Substitutions in a minibinder against bacterial 2-deoxy-D-gluconate 3-dehydrogenase

The target was bacterial 2-deoxy-D-gluconate 3-dehydrogenase.

Target sequence: MAEFGHIDILVNNAGLIRREDALAFSEKDWDDVMNLNIKSVFFMSQAAAKHFIAQGSGGKIINIASMLSFQGGIRVPSYTASKSAVMGVTRLLANEWAKHNINVNAIAPGYMGDQQYPAAARRRAA

Starting binder: MRRRKKRKYRVLVAFPVETKDGELYLAPGEFDATGFEDDDSDALERAVTRRARRAKREYLRDLRRRLR

Modelled complex:
């Protein structure tokens, strides 16, 4: 983080997907997805927060969510788990880092338009 | 408030990349996003998110060009 100079916003755009029937899903694919989609989100956020605090300017962290965080899907068990975990980490860090003027939010893809996340399951348009 | 001041926000985006050899790493991207100084957060967050998703696609396309 120090090598980036001044930074106002971190976007965590983790989205590694491995597809396989849940009954045959490998531990390697599971670990790869969890490491890149949730472990890295936490530690990148930690590094960015330390950087924001050193800057004295506050900051913003935006975590890219997925419709699968709210609806589920098939053949993507680790991706689904990782994106659901991102929501919990987002809420935790938003609460804990508010005192540092660091805003932490999750944003779902544009498929959810002006409807809230639950309404996006209505037809699951492509 | 006749003229709302625009501000550049320096954005760092992190996304995973998988090589043909199966190596996984976190690629950094950087870009500027424009918003208003009062930071009307919804609009800025949407613009930043759209650009960040495009940055991943651009990175992968550029990487393939270098590798043929």
């Amino acid at each position: 983080m120090a090598e980036f100079g001044h930074i106002d916003i971190l976007v965590n755009n983790a989205g590694l997907i491995r597809r396989e029937d849940a009954l045959a899903f490998s531990e390697k694919d599971w670990d790869d997805v969890m490491n890149l989609n949730i472990k890295s989100v936490f530690f990148m956020s930690q590094a960015a927060a330390k950087h924001f605090i050193a800057q004295g300017s506050g900051g913003k962290i935006i975590n890219i969510a997925s419709m699968l965080s709210f609806q589920g899907g098939i053949r993507v068990p680790s991706y689904t788990a990782s994106k659901s975990a991102v929501m919990g980490v987002t809420r935790l860090l938003a609460n804990e880092w508010a005192k540092h003027n660091i805003n932490v939010n999750a944003i779902a893809p544009g498929y959810m338009g002006d409807q809230q996340y639950p309404a996006a399951a209505r037809r699951r348009a492509a | 408030m006749r003229r709302r001041k625009k501000r550049k926000y320096r954005v760092l985006v992190a996304f995973p990349v998988e090589t043909k050899d199966g190596e996984l790493y976190l690629a950094p991207g950087e870009f500027d996003a424009t918003g208003f100084e009062d930071d009307d957060s919804d609009a800025l967050e949407r613009a930043v998110t759209r650009r960040a998703r495009r940055a991943k696609r651009e990175y992968l396309r550029d990487l393939r060009r270098r590798l043929r």

All structures and outcomes here were computed, and none rests on an experimental measurement.

Round 1 tried L12I/E45L/K56H on the starting binder. Binder Leu12 lay against target Met1, Phe4, Ile7 and Leu10, Glu45 formed a salt bridge with target Lys60, and Lys56 grazed target Asn13. Predicted affinity was essentially unchanged, so the start remained the running best. The Met1 contact and salt bridge disappeared, while His56 hydrogen-bonded to target Asn13, possibly compensating.

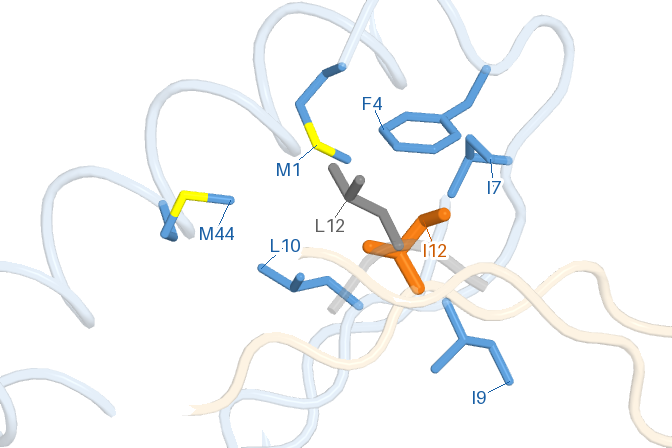
L12I near target Met1, Phe4, Ile7 and Leu10, with the old side chain gray, the new one orange and target residues blue. Throughout, dashed lines are the polar contacts of just the one model drawn; the discussion ignores those that don't recur across predictions.

Round 2 introduced R10K/Y25L/E45F. Arg10 touched target Ile7, Tyr25 had no steady partner, and Glu45 met target Lys60, Ile62, Asn105 and Ile107. Predicted affinity was lower. Lys10 touched target His6 instead, and Phe45 lost the polar bonds and the Ile107 contact, suggesting that a ring fitted poorly there.

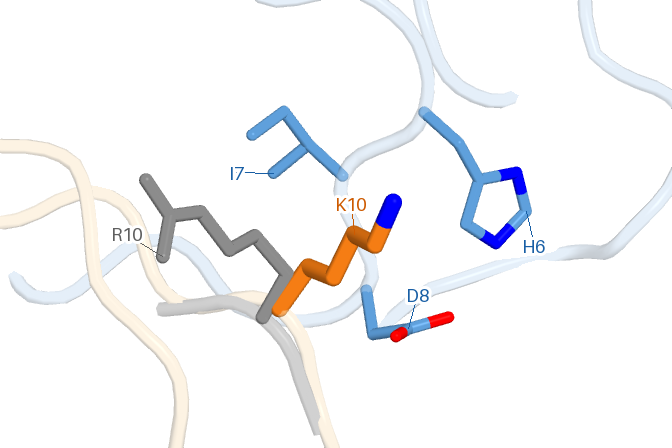
R10K beside target His6, Ile7 and Asp8.

In round 3, V13L/L24P/A43V changed Val13, which touched target Val11; Leu24, against target Leu16, Asp32 and Leu36; and Ala43, without a steady contact. The set was computed to be favorable and became the running best. Leu13 and Pro24 kept the same partners, and binder Glu23 gained a salt bridge to target Lys28. Proline may have stiffened the second strand helpfully, though its effect was not isolated.

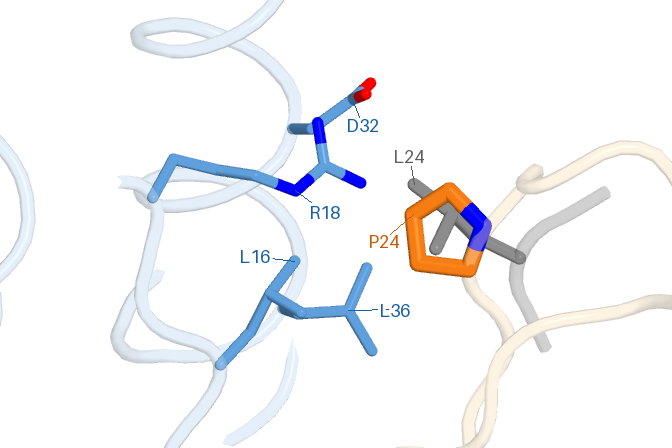
L24P with target Leu16, Arg18, Asp32 and Leu36.

Round 4 tested F15K/L26I/E45K. Phe15 rested on target Asn13, Leu26 on target Leu36 and Met44, and Glu45 paired with target Lys60. Predicted affinity was much lower. The binder could not be placed reliably, so repulsion between Lys45 and target Lys60 was only a plausible explanation.

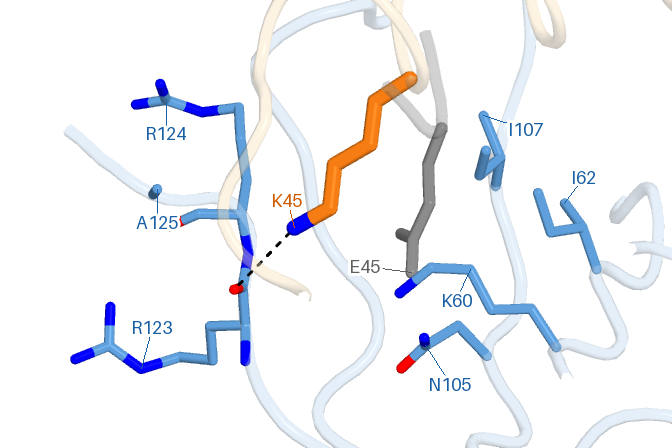
E45K with target Lys60, Ile62, Asn105 and Ile107.

Round 5 combined R10N/L12I in the first strand, where Arg10 lay along target His6 and Ile7 and Leu12 reached target Met1. The pair was computed to be strongly unfavorable. Backbone pairing survived, but those side-chain contacts went, and Asn10 instead hydrogen-bonded to the target's His6 backbone. Since round 1 had tolerated L12I, the short asparagine seemed the likelier cause.

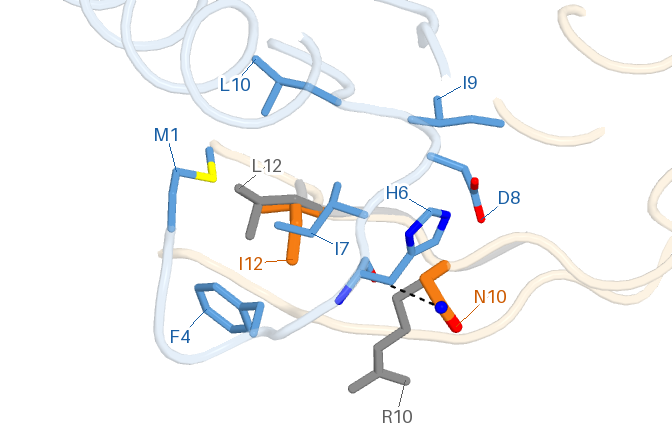
R10N/L12I near target Met1, Phe4, His6 and Ile7.

Round 6 made E18D/K56L. Glu18 touched target Leu16 and formed a salt bridge with target Arg18, while Lys56 skimmed target Asn13. The result was far lower predicted affinity. The binder shifted, Leu56 settled against target Asn13, and Asp18 held no steady contact. Aspartate, a methylene shorter, probably could not reach the arginine.

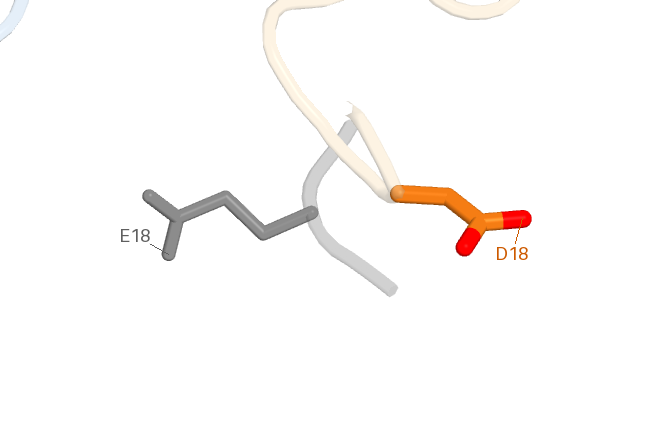
E18D, with the old binder laid onto the new pose.

R10H/F15N followed in round 7, replacing side chains that met target His6 and Ile7, and target Asn13, respectively. Predicted affinity came out much lower. His10 lost target Ile7, and Asn15 hydrogen-bonded to target Asn13, perhaps a poor trade for the broad surface of phenylalanine.

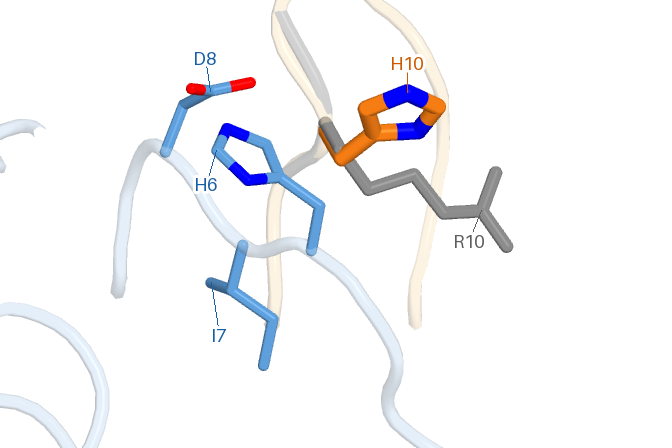
R10H beside target His6, Ile7 and Asp8.

Round 8 applied D21S/E23D/P24V. Loop residue Asp21 had no steady partner, Glu23 paired with target Lys28 near the like-charged target Asp32, and Pro24 touched target Leu16, Asp32 and Leu36. This was computed to be unfavorable. Asp23 lost the salt bridge and Val24 the Asp32 contact; either loss, or a looser backbone, could have been responsible.

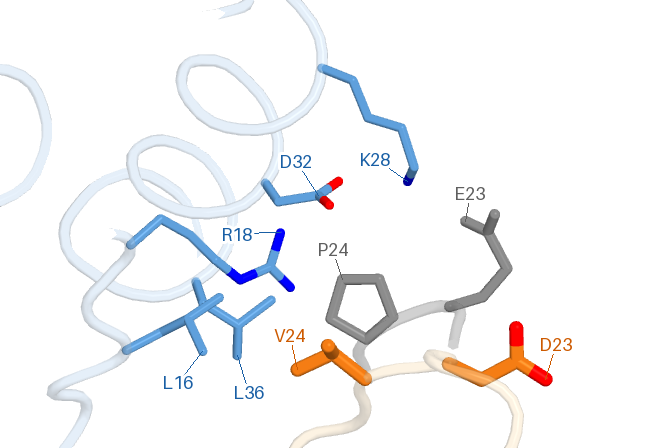
E23D/P24V with target Leu16, Lys28, Asp32 and Leu36.

Round 9 tried Y9H/Y25F. Tyr9 lay against target Asp8 and Ile9, and Tyr25 only brushed target Leu36. Predicted affinity was far lower. No dependable complex emerged, and the modest original contacts did not explain so large a change.

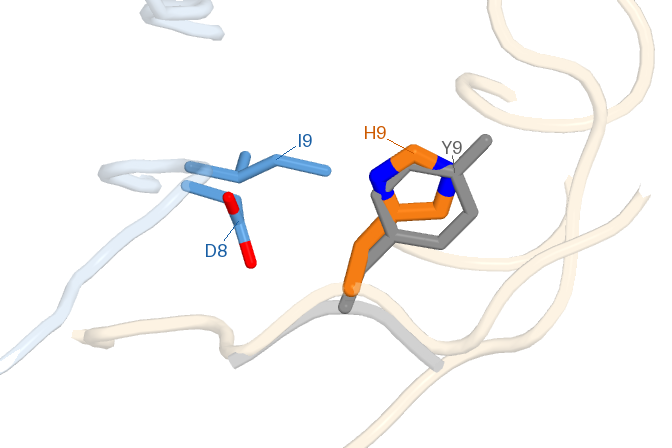
Y9H beside target Asp8 and Ile9.

In round 10, P28L/T49V replaced Pro28, then without a steady contact, and Thr49, which hardly reached target Ile62, Ile64 and Ile107. Predicted affinity was higher, and both substitutions were carried forward. Leu28 met target Met44, and Val49 nestled against target Ile64, Ile107 and Pro109. Each plausibly helped by covering nonpolar surface.

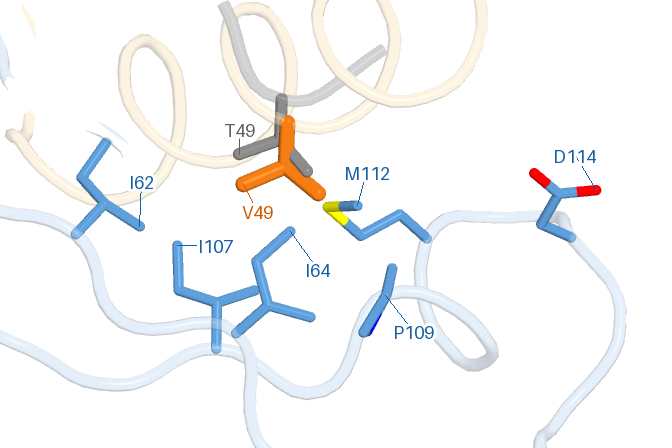
T49V among target Ile62, Ile64, Ile107 and Pro109.

Round 11 tested L12M/E45W/R53V. Leu12 occupied the patch around target Phe4, Glu45 bonded to target Lys60 and Asn105, and Arg53 touched target Pro109 and hydrogen-bonded to target Tyr117. The combination was computed to be highly unfavorable. Met12 lost target Met1, Trp45 lost the polar bonds, and Val53 made no steady contact. Binder Val48 also left target Ile9 and Ile62, suggesting that tryptophan wedged the helix away.

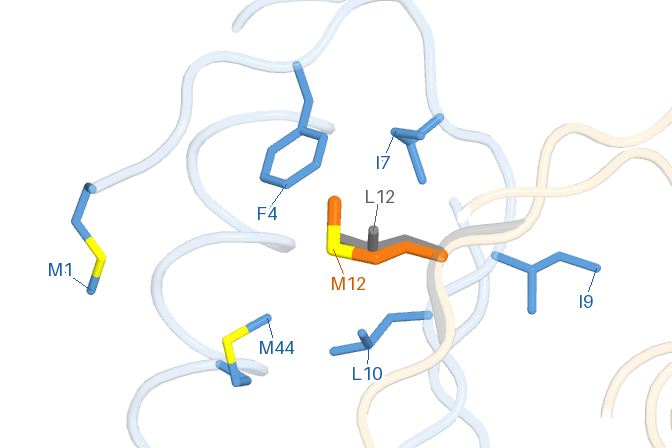
L12M near target Met1, Phe4, Ile7 and Leu10.

Round 12 introduced Y9R/G29L/V48T. Tyr9 touched target Asp8 and Ile9, Gly29 had no steady partner, and Val48 touched target Ile9 and Ile62. With higher predicted affinity, this became the running best. Contacts at those positions were unchanged, but binder Leu44 now reached target Ile9 and Lys60. Arginine may have suited the acidic target Asp8, although no salt bridge appeared and no substitution could be credited alone.

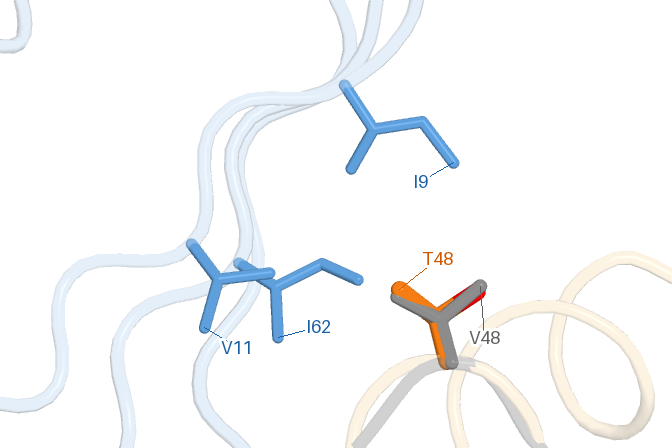
V48T with target Ile9, Val11 and Ile62.

Round 13 made F15I/T48H/K56L. Phe15 and, marginally, Lys56 touched target Asn13, while Thr48 sat against target Ile9 and Ile62. Predicted affinity was much lower, and the binder's placement was uncertain. Histidine may have been too large for position 48, though the other changes could also have contributed.

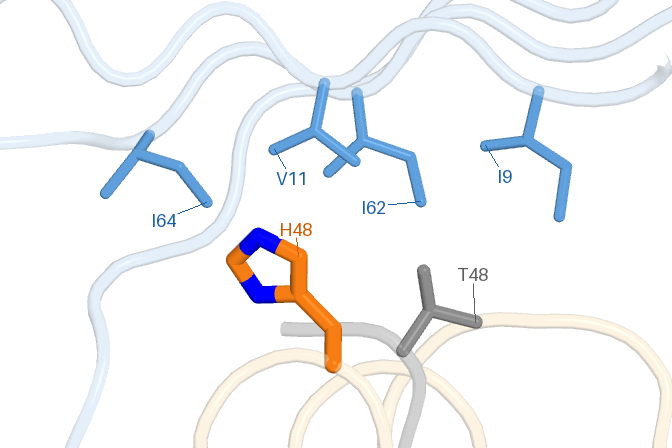
T48H with target Ile9, Val11, Ile62 and Ile64.

Round 14 brought L12F/E23L/R54L. Leu12 touched target Met1, Phe4, Ile7 and Leu10, Glu23 paired with target Lys28, and Arg54 lacked a steady contact. The set was computed to be roughly neutral and was not kept. Phe12 lost target Met1 and Leu10, and Leu23 lost the salt bridge, suggesting that these contacts were dispensable.

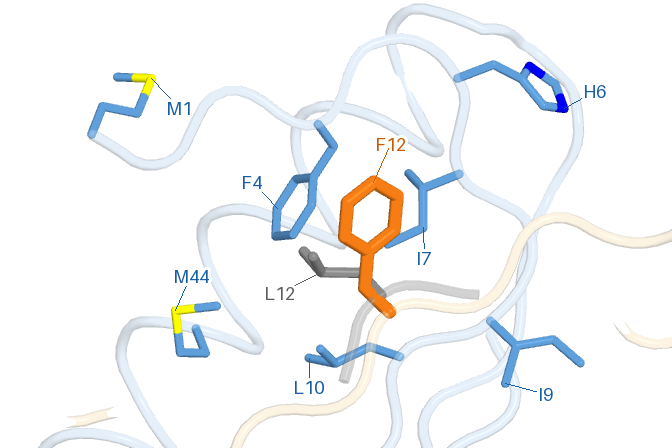
L12F near target Met1, Phe4, Ile7 and Leu10.

In round 15, E30R/S41D altered Glu30, against target Phe4, and Ser41, hydrogen-bonded to target Lys60. Predicted affinity stayed about level, and the running best stood. Arg30 bonded to the target's Phe4 backbone and Asp41 formed a salt bridge with target Lys60, while binder Arg10 lost target Ile7. Gains and losses may have cancelled.

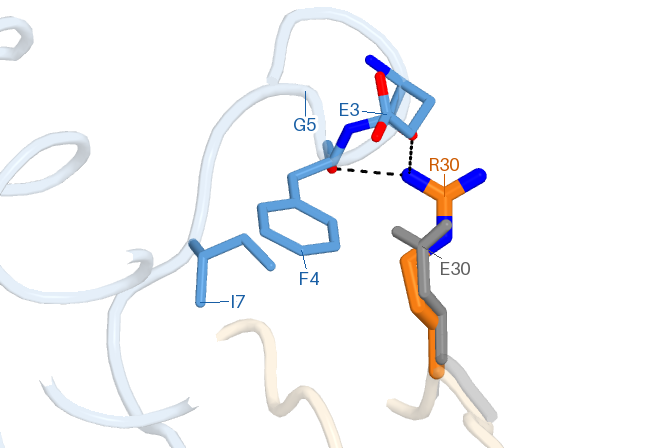
E30R beside target Glu3, Phe4, Gly5 and Ile7.

Round 16 tried F15L/E45D/R54E. Phe15 rested on target Asn13, Glu45 bonded to target Lys60 and Asn105, and Arg54 had no steady partner. Lower predicted affinity resulted. Leu15 and Asp45 preserved those interactions, but binder Ala14 lost target Met44 and binder Pro16 lost target Gly15 and Leu16. The smaller side chains may have changed how the first strand was seated.

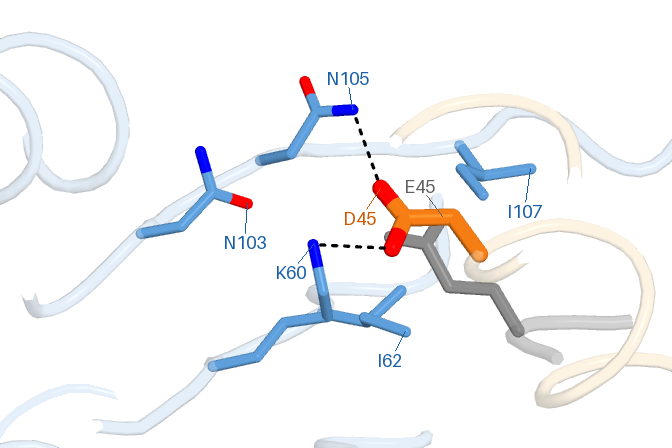
E45D with target Lys60, Ile62, Asn105 and Ile107.

Round 17 tested P16F/E30V/T48W. Pro16 fitted against target Ala14, Gly15, Leu16 and Leu36, Glu30 against target Phe4, and Thr48 against target Ile9 and Ile62. This was computed to be strongly unfavorable. Val30 added target Ile7 and Trp48 kept its partners, but Phe16 lost target Ala14, and binder Arg9, Ala14 and Phe15 also lost packing. The large rings probably crowded the interface.

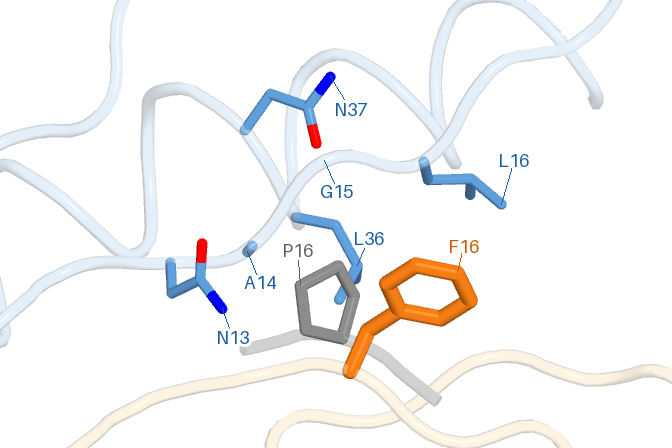
P16F among target Asn13, Ala14, Gly15, Leu16 and Leu36.

The best design overall came from round 12. It carried Y9R/V13L/L24P/P28L/G29L/A43V/V48T/T49V, and its predicted affinity was far higher than that of the start.

Final binder: MRRRKKRKRRVLLAFPVETKDGEPYLALLEFDATGFEDDDSDVLERATVRRARRAKREYLRDLRRRLR

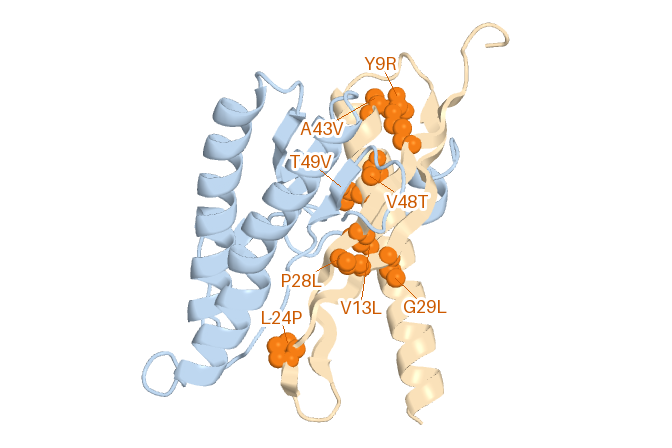
The final complex, with the target pale blue, the binder pale orange and side chains that differ from the start as orange spheres.

The predictions favored a binder strand whose backbone, at positions 10, 12 and 14, paired with target Asp8 to Asn13. Along it they favored the long Arg10, a hydrophobic residue at 12, aromatic Phe15, compact Pro16, and Glu18 with enough reach for target Arg18. On the second strand, binder Pro24, Leu26 and Leu28 supplied nonpolar cover for target Leu16, Leu36, Met44 and Phe4. On the helix, the preferred arrangement was Glu45 beside target Lys60, with small branched residues at 48 and 49 against the target's isoleucines.

Because substitutions always came in groups, these preferences were inferences. Lower predicted affinity accompanied replacing binder Arg10 or Phe15, shortening Glu18, placing rings at 16, 45 or 48, and putting histidine at 9 or lysine or aspartate at 45. Leucine at 45 was tolerated in one combination, and adding or removing the salt bridges at 41 and 23 came with little change, so the predictions appeared to favor a close fit over extra charge pairs.